# Fitting a nanobody to an anti-sigma factor antagonist

How can a binder cover exposed leucines and isoleucines while also satisfying the polar groups and charges around them? That is the problem posed by this largely helical site on an anti-sigma factor antagonist from Bacillota.

Target sequence: MEFKLESKNTDEFLVLYPMGELDVYNTKKFKEKSIKLYEKDKKDILFDCKELEYLDSTGLGSLIYILKEVEKNDNKIVIENLNPQIMKLFKITKLEDMFEIRG

Starting nanobody: QVQLQESGGGLVQAGGSLRLSCAASGFIVNDDISGWYRQAPGKEREFVAWILSSGEQKYADSVKGRFTISRDNAKNTVYLQMNSLKPEDTAVYYCARFMTLSPGLLPYWGQGTQVTVSS

Modelled complex:
Amino acid sequence: MEFKLESKNTDEFLVLYPMGELDVYNTKKFKEKSIKLYEKDKKDILFDCKELEYLDSTGLGSLIYILKEVEKNDNKIVIENLNPQIMKLFKITKLEDMFEIRG
Amino acid sequence: QVQLQESGGGLVQAGGSLRLSCAASGFIVNDDISGWYRQAPGKEREFVAWILSSGEQKYADSVKGRFTISRDNAKNTVYLQMNSLKPEDTAVYYCARFMTLSPGLLPYWGQGTQVTVSS
């Protein structure tokens, strides 16, 4: 599946939907689009990862980069619907201490 | 198949230093998470540190400020510099590589190297 990023705004969140495989070939565009959308209203970000199939270390790095940017404004990142393999990676690496992970 | 081999362990007195190395061989992918974990007798394996290909790092609170993780991608090697060692750092230290390139890929573990810190 080709990588896509969809978005919507709610009262509480900028909701982002990464879809497909987040890897070295698309992390720059993903990061830039996410920050551009965030800067419009500077709300907490919710990543709904139901359609995220794959994530490598460059993808993780981009999530951490975005986290550091939103924390400058006392915002947080919530992540939902990680598939079991990505969730296992977050748990064993303690990335769940950096992001709020929901089921 | 990836194989990981730790080295640099040994016996050291409290306050001393050791540098662990983890050399990777086989089909190596540099876009992974490389890390160190440790296991003392009778305890669960615990997280020590990791490093991303981007250079981002994370440390367990118990080692923060004393241990430093680094990587040399040209040598496919990850290092753990351990300073100001304490007896409670005594454990078998395992390196790991975590890859999410395909569904069902499991983390790769080394066989471990013993670190013993005497008081």
């Amino acid at each position: 599946m080709e990588f896509k990023l969809e978005s919507k705004n709610t009262d509480e969140f900028l909701v982002l939907y990464p879809m497909g495989e987040l890897d070295v070939y698309n992390t720059k565009k993903f990061k830039e689009k996410s920050i551009k959308l965030y800067e419009k209203d500077k709300k907490d970000i919710l990543f709904d990862c139901k359609e995220l199939e794959y994530l490598d270390s460059t993808g993780l790095g981009s999530l951490i980069y975005i986290l550091k940017e939103v924390e400058k404004n006392d915002n947080k990142i919530v992540i939902e619907n990680l598939n079991p393999q990505i969730m296992k990676l977050f748990k064993i690496t303690k990335l769940e201490d950096m992001f709020e992970i929901r089921g | 198949q990836v194989q990981l081999q730790e080295s640099g362990g040994g016996l050291v007195q409290a306050g001393g230093s050791l540098r662990l190395s983890c050399a990777a061989s086989g089909f190596i992918v540099n876009d992974d998470i490389s890390g160190w974990y440790r296991q003392a007798p009778g305890k669960e394996r615990e997280f020590v540190a990791w490093i991303l290909s981007s250079g981002e790092q994370k440390y367990a609170d118990s080692v923060k400020g004393r241990f430093t993780i680094s990587r040399d991608n040209a040598k496919n090697t990850v290092y753990l510099q351990m300073n100001s060692l304490k007896p409670e750092d005594t454990a078998v230290y395992y390196c790991a590589r975590f890859m999410t390139l395909s569904p069902g890929l499991l983390p790769y573990w080394g066989q471990g190297t013993q670190v013993t810190v005497s008081s």

All complexes here are modelled, and all binding outcomes are predicted rather than measured. Numbering is sequential along each chain, with no antibody scheme, and residues belong to the binder unless assigned to the target.

Initially, Ile33, Trp50, Leu52 and Phe98, in the binding loops (CDRs), cover target Leu60, Leu89, Ile92 and Leu95. Ser53 hydrogen-bonds to target Ser57, and Glu56 pairs with target Lys68. Each candidate is built from and compared with the working design, the best so far.

## Candidate 1

Does predicted binding survive S54H+F98Y intact?

No, it weakens. Ser54 in CDR2 only grazes target Gly61, while Phe98 in CDR3 lies against target Leu89 and Ile92. A hydroxyl may suit that nonpolar patch poorly, but the variant has no reliable pose, and either edit could be responsible.

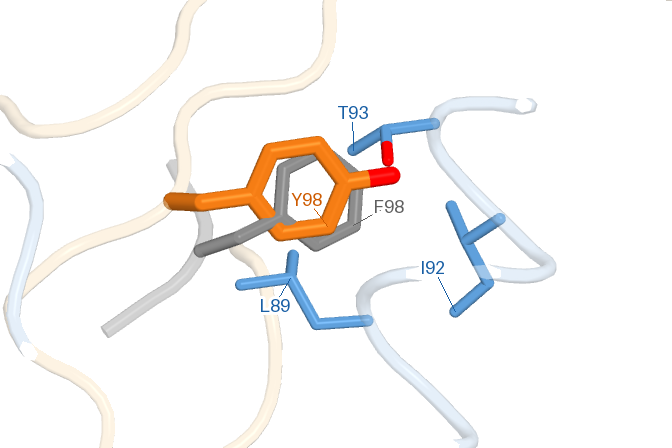
F98Y beside target Leu89, Ile92 and Thr93, with the old side chain gray, the new one orange and target residues blue. Only one of the repeated predictions is pictured each time, with dashes for its possible hydrogen bonds; the discussion ignores those that don't recur across predictions.

## Candidate 2

Does the D31K+S54D variant lose affinity for the target?

No, it gains predicted affinity and becomes the working design. In CDR1, Asp31 has no lasting contact, whereas Lys31 forms a backbone-to-backbone hydrogen bond with target Ser57. Positive charge may also suit nearby target Asp56. Position 54 still just brushes target Gly61, though neither edit is tested alone.

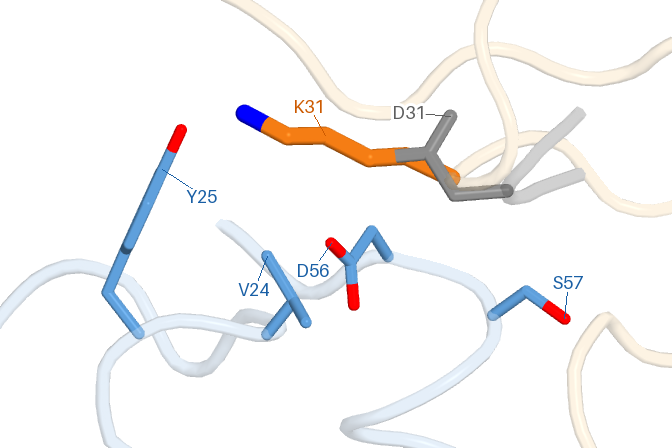
D31K near target Val24, Tyr25, Asp56 and Ser57.

## Candidate 3

I need a binder at least as good as the working design. Does D32N+W50Q+F98L clear that bar?

No, it is predicted to fall far short, with no dependable pose. Asp32 only skims target Ser57, but Trp50 in CDR2 covers target Thr93 and Leu95 and hydrogen-bonds to the former's backbone. Phe98 meets target Ile92. Removing both aromatic side chains probably hollows out the interface.

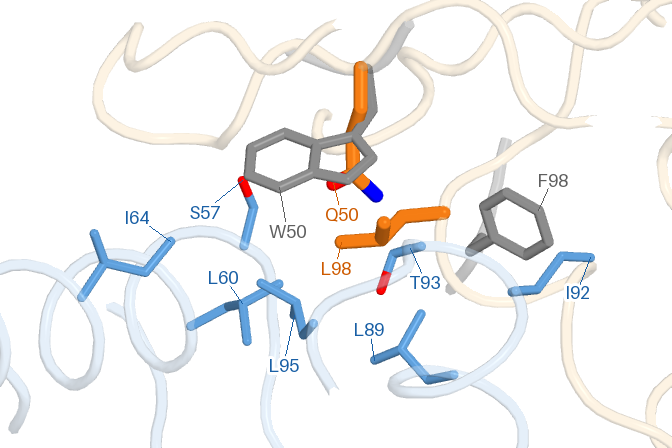
W50Q+F98L laid onto the earlier pose, near target Leu89, Ile92, Thr93 and Leu95.

## Candidate 4

For binding, is D32N+K58D+G104D an upgrade or a downgrade?

A large predicted downgrade, with no trustworthy placement. Asp32 and Gly104 make little or no contact, while Lys58 in CDR2 rests against target Lys94. Aspartate lacks lysine's long hydrocarbon stem, which may explain part of the loss.

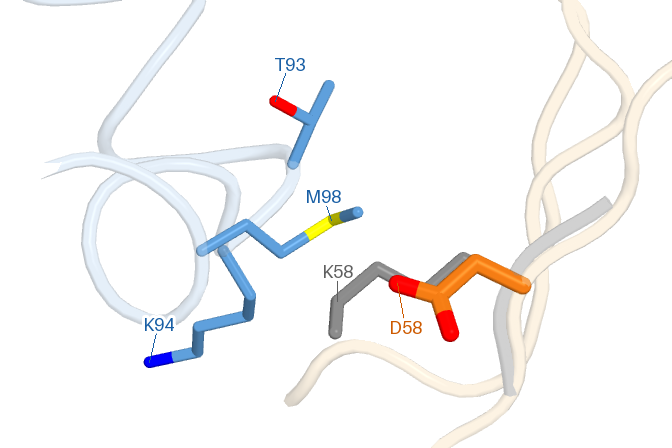
K58D laid onto the earlier pose, near target Thr93, Lys94 and Met98.

## Candidate 5

Will the target be bound less tightly after S53E+L101Y+P103E?

Yes, far less tightly in the prediction, and the pose is uncertain. Ser53 in CDR2 hydrogen-bonds to target Ser57 through backbone and side chain, an arrangement glutamate may be too long to keep. Leu101 only grazes target Tyr54 and Pro103 has no stable partner, but their edits may contribute.

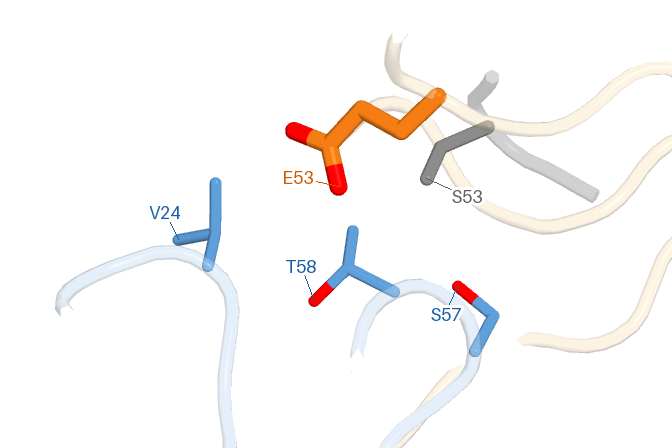
S53E near target Val24, Ser57 and Thr58.

## Candidate 6

Does modelled binding survive K31D+S53Q+T100L intact?

No, it weakens greatly, leaving no clear pose. Beforehand, Lys31 and Ser53 both bond to target Ser57, and Thr100 in CDR3 sits against target Asp56. An added acid and two larger side chains may repel and crowd this polar corner.

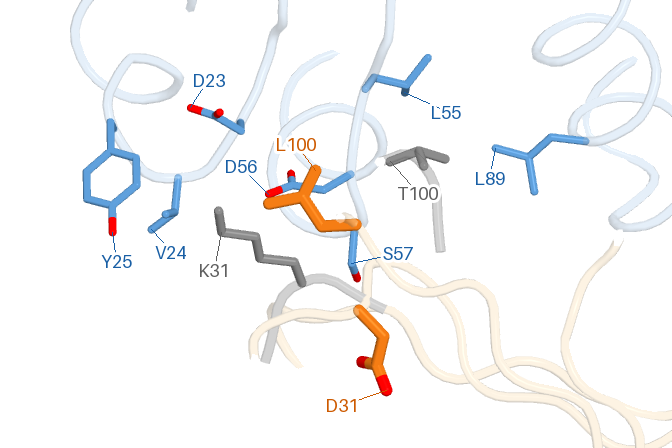
K31D+T100L laid onto the earlier pose, near target Asp23, Asp56, Ser57 and Leu89.

## Candidate 7

Does the K31D+T100L variant lose affinity?

Yes, much of its predicted affinity is lost, and again no pose is reliable. Ser53 is retained, so these two edits suffice for a large loss. Aspartate's charge and leucine's bulk could each be unwelcome near target Asp56.

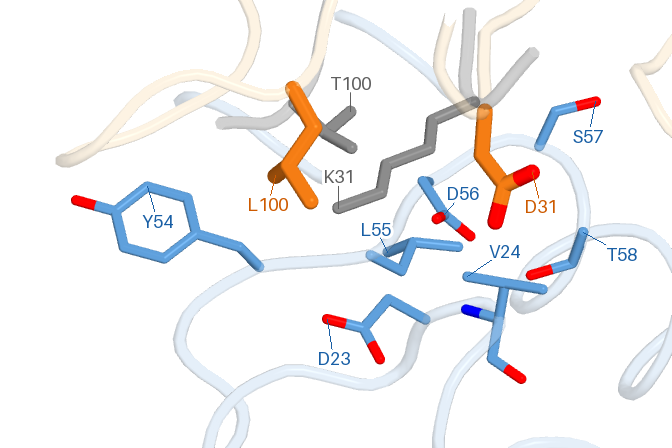
K31D+T100L laid onto the earlier pose, near target Tyr54, Asp56, Ser57 and Thr58.

## Candidate 8

I need to match the working design at least. Does T100V+P107S clear that bar?

Yes, it is predicted to surpass it, and both edits carry forward. Valine replaces threonine's hydroxyl with a methyl, and position 100 shifts from target Asp56 to target Leu89, a plausible hydrophobic match. Leu105 also gains contact with target Lys88. Position 107 has no steady contact either way, but could influence CDR3's shape.

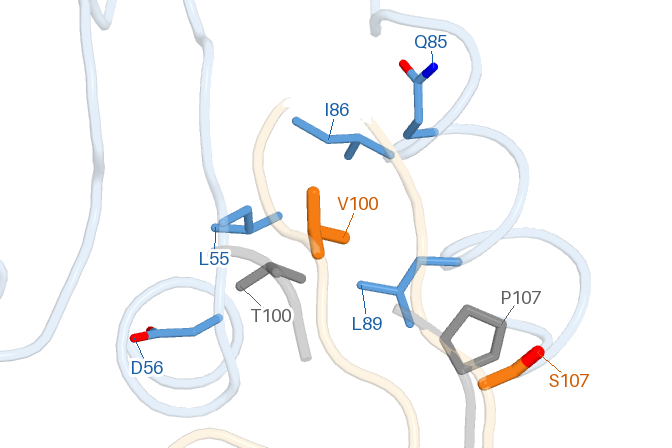
T100V+P107S with target Leu55, Asp56, Gln85, Ile86 and Leu89.

## Candidate 9

Is W50L+L101N+L105I an upgrade or a downgrade for binding?

A computed downgrade. Trp50 reaches target Ile64, Thr93 and Leu95, whereas leucine keeps only the last and cannot donate the ring's hydrogen bond. Positions 101 and 105 keep their partners, making W50L the likeliest cause. Framework Tyr37 gains contacts, but Asp32 and Ile33 lose some.

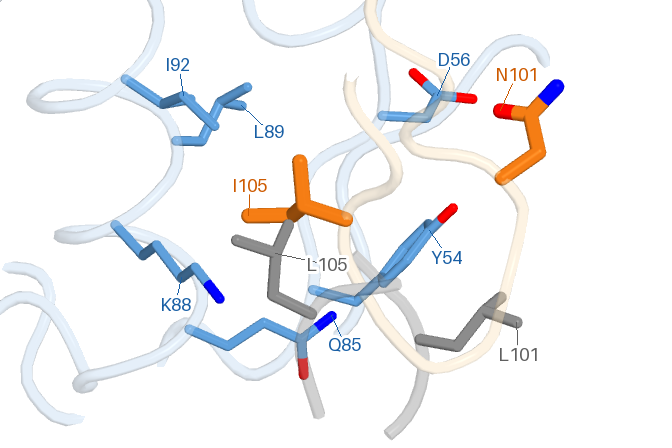
L101N+L105I near target Tyr54, Gln85, Lys88 and Leu89.

## Candidate 10

Will the target be held less tightly after L52N+V100G?

Yes, the modelled grip is much looser, with no settled pose. Leu52 in CDR2 covers target Leu60, and Val100 covers target Leu89. A polar amide and a residue without a side chain probably leave both leucines poorly covered.

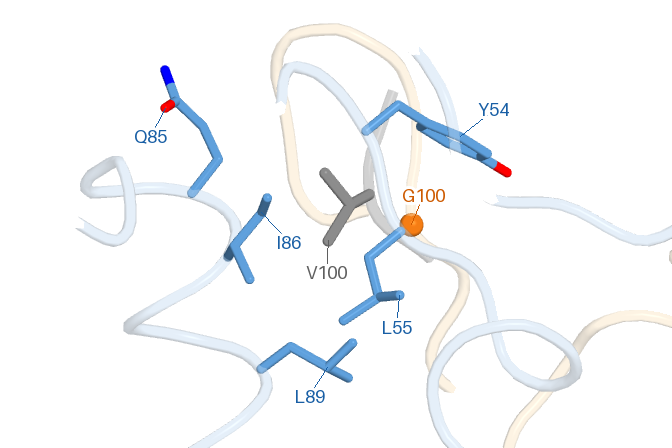
V100G near target Leu55, Ile86 and Leu89.

## Candidate 11

Does binding come through I33F+E56D intact?

No, it is predicted to weaken sharply, and placement becomes uncertain. Ile33 in CDR1 nestles among target Ser57, Leu60 and Leu89, where a phenyl ring may not fit. Glu56 in CDR2 touches target Ile64 and forms a salt bridge with target Lys68, and aspartate may reach them less well.

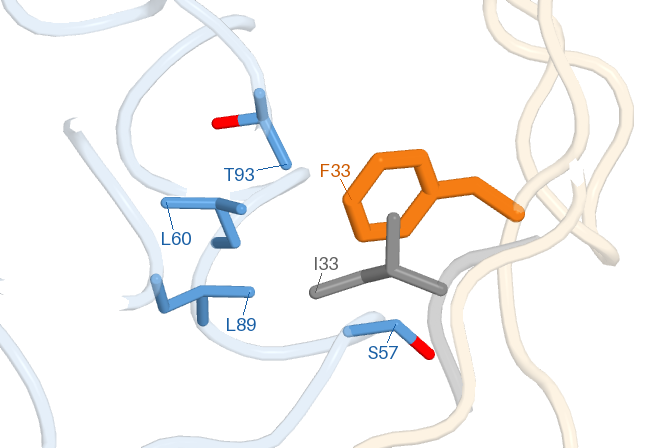
I33F among target Ser57, Leu60, Leu89 and Thr93.

## Candidate 12

Does the W50H+D54Y+V100S variant give up affinity?

Yes, the expected loss is large, and no convincing pose emerges. Smaller, more polar residues probably weaken Trp50's hold on target Ile64, Thr93 and Leu95, and Val100's on target Leu89. Tyrosine also adds bulk where Asp54 merely skims target Gly61.

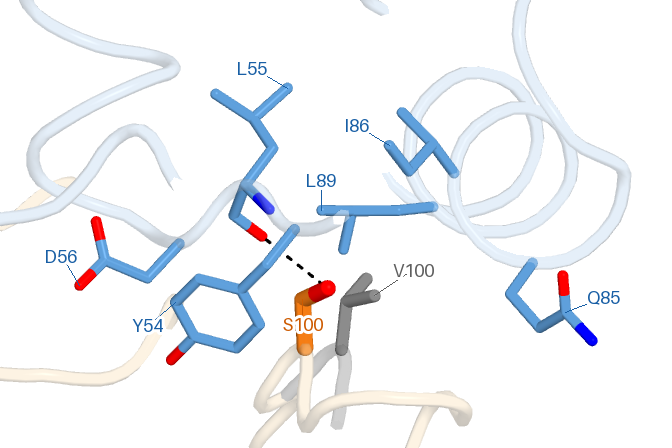
V100S near target Asp56, Gln85, Ile86 and Leu89.

## Candidate 13

I need nothing weaker than the working design. Does D54E+L105I qualify?

No, its predicted binding falls short, even though Glu54 gains a hydrogen bond to the backbone of target Gly61. In CDR3, Ile105 keeps target Leu89 but trades target Lys88 for Gln85. Leucine's branching may fit better, though the contacts do not settle the cause.

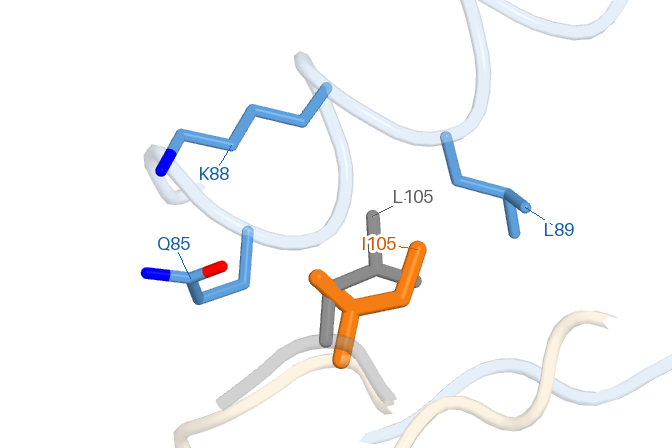
L105I beside target Gln85, Lys88 and Leu89.

## Candidate 14

For binding, is K58D+L101I a step up or down?

A long step down in the prediction. Lys58 lies along target Lys94 and forms a salt bridge with target Asp97, while Asp58 only brushes target Met98. Lost reach and charge repulsion are plausible causes. Position 101 merely swaps a faint contact with target Tyr54 for one with target Gln85.

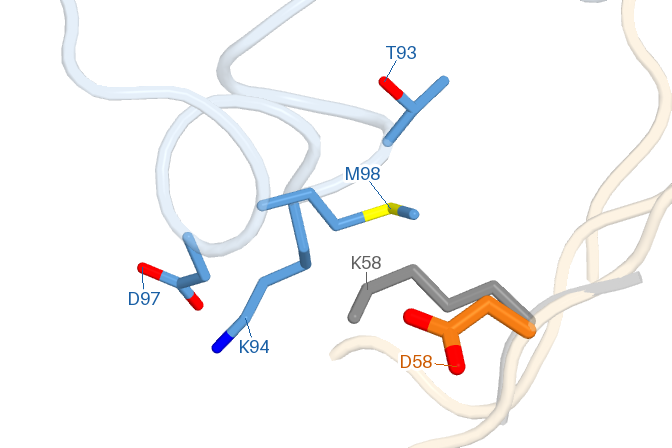
K58D near target Lys94, Asp97 and Met98.

## Candidate 15

Will the target be bound less tightly after L52F+E56V?

Yes, computed binding is far weaker, without a reliable pose. Phenylalanine may crowd the place where Leu52 meets target Leu60. Valine cannot keep Glu56's salt bridge to target Lys68, but this pairing does not show whether that matters.

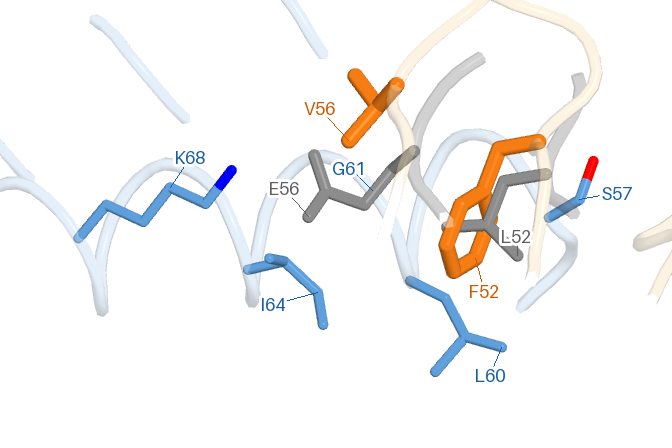
L52F+E56V near target Leu60, Gly61, Ile64 and Lys68.

## Candidate 16

Does predicted binding survive E56T+P103D+G104A intact?

Yes, and it improves, so all three edits join the working design. Thr56 stays against target Ile64 without the salt bridge, which is therefore dispensable here. In CDR3, position 103 loses its backbone hydrogen bond to target Gln85 while Ser102 gains one, and position 104 still only grazes that residue. The loop may settle better, but no single edit can take credit.

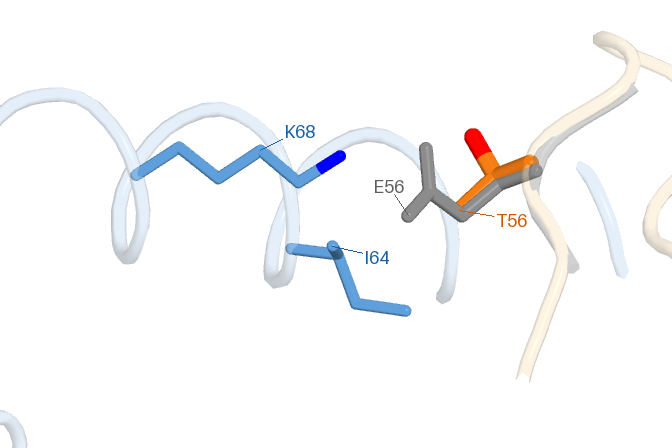
E56T beside target Ile64 and Lys68.

## Candidate 17

Does the K31N+L101I variant lose affinity?

Yes, predicted affinity drops. Lys31 now only skims target Tyr54, Asp56 and Ser57, whereas Asn31 hydrogen-bonds to all three. However, positions 101 and 102 lose their backbone bonds to target Gln85, while Leu105 gains one. The CDR3 rearrangement may outweigh the gains, though the contacts leave this unclear.

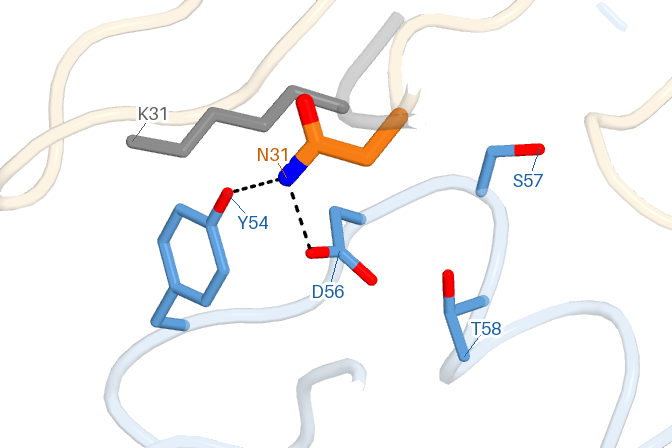
K31N near target Tyr54, Asp56, Ser57 and Thr58.

## Candidate 18

I need at least the working design's binding. Does S102R+L105K clear that bar?

No, it is expected to fall short. Arg102 forms a salt bridge with target Glu21 in place of serine's backbone bond to target Gln85. Lys105 loses leucine's contacts with target Lys88 and Leu89. The new charge pair apparently cannot repay those losses.

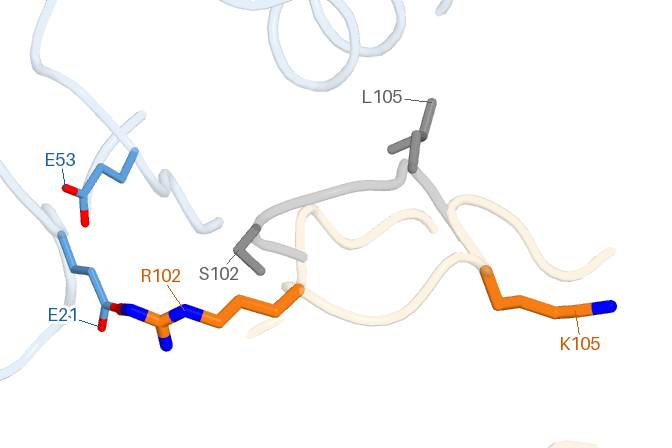
S102R+L105K with target Glu21 and Glu53, the old binder laid onto the new pose.

## Candidate 19

Is K58H+L101F an upgrade or a downgrade for binding?

A large predicted downgrade. His58 keeps target Met98 but loses target Lys94. Phe101 gives up the backbone bond to target Gln85 and finds no lasting partner, and Phe98 loses target Leu89. Both new rings may fit less easily than the flexible side chains they replace.

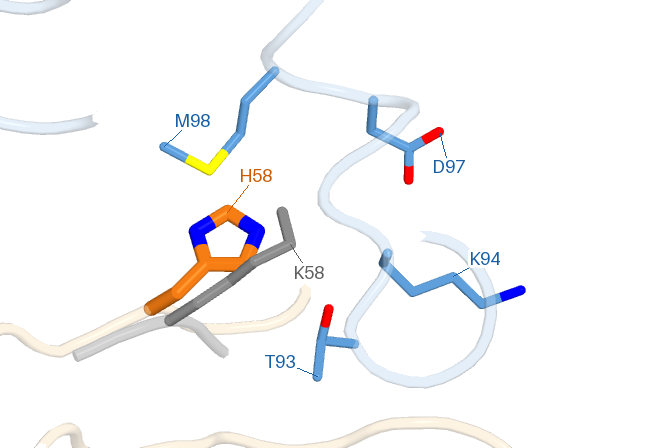
K58H near target Lys94, Asp97 and Met98.

## Which design comes out best?

Candidate 16 does, carrying D31K+S54D+E56T+T100V+P103D+G104A+P107S. It is predicted to bind far better than the start, through a confidently modelled interface.

Final sequence: QVQLQESGGGLVQAGGSLRLSCAASGFIVNKDISGWYRQAPGKEREFVAWILSDGTQKYADSVKGRFTISRDNAKNTVYLQMNSLKPEDTAVYYCARFMVLSDALLSYWGQGTQVTVSS

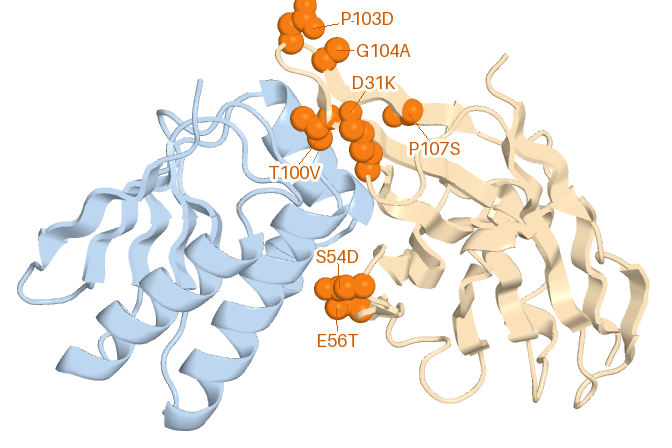
The final complex, with the target pale blue, the binder pale orange and side chains that differ from the start as orange spheres.

## What does this target want from a binder?

The predictions favor a closely fitted hydrophobic centre. Aromatic Trp50 covers target Ile64, Thr93 and Leu95, and Phe98 covers target Leu89 and Ile92. Aliphatic Ile33, Val100 and Leu105 surround target Leu89, while Leu52 meets target Leu60. Framework Tyr37, Phe47 and Trp109, never edited, extend the surface over target Ile92 and Lys94.

At the rim, they favor a small hydroxyl at 53 for target Ser57, a long lysine at 58, and a CDR3 backbone that bonds to target Gln85. The best designs carry lysine at 31, and position 56 needs no charge.

Because edits come in groups, advice on single positions remains an inference. The predictions discourage shrinking the central residues or making them polar, enlarging 33, 52, 53 or 100, and placing acids at 31 or 58. An extra hydrogen bond or salt bridge at the edge does not ensure better predicted binding.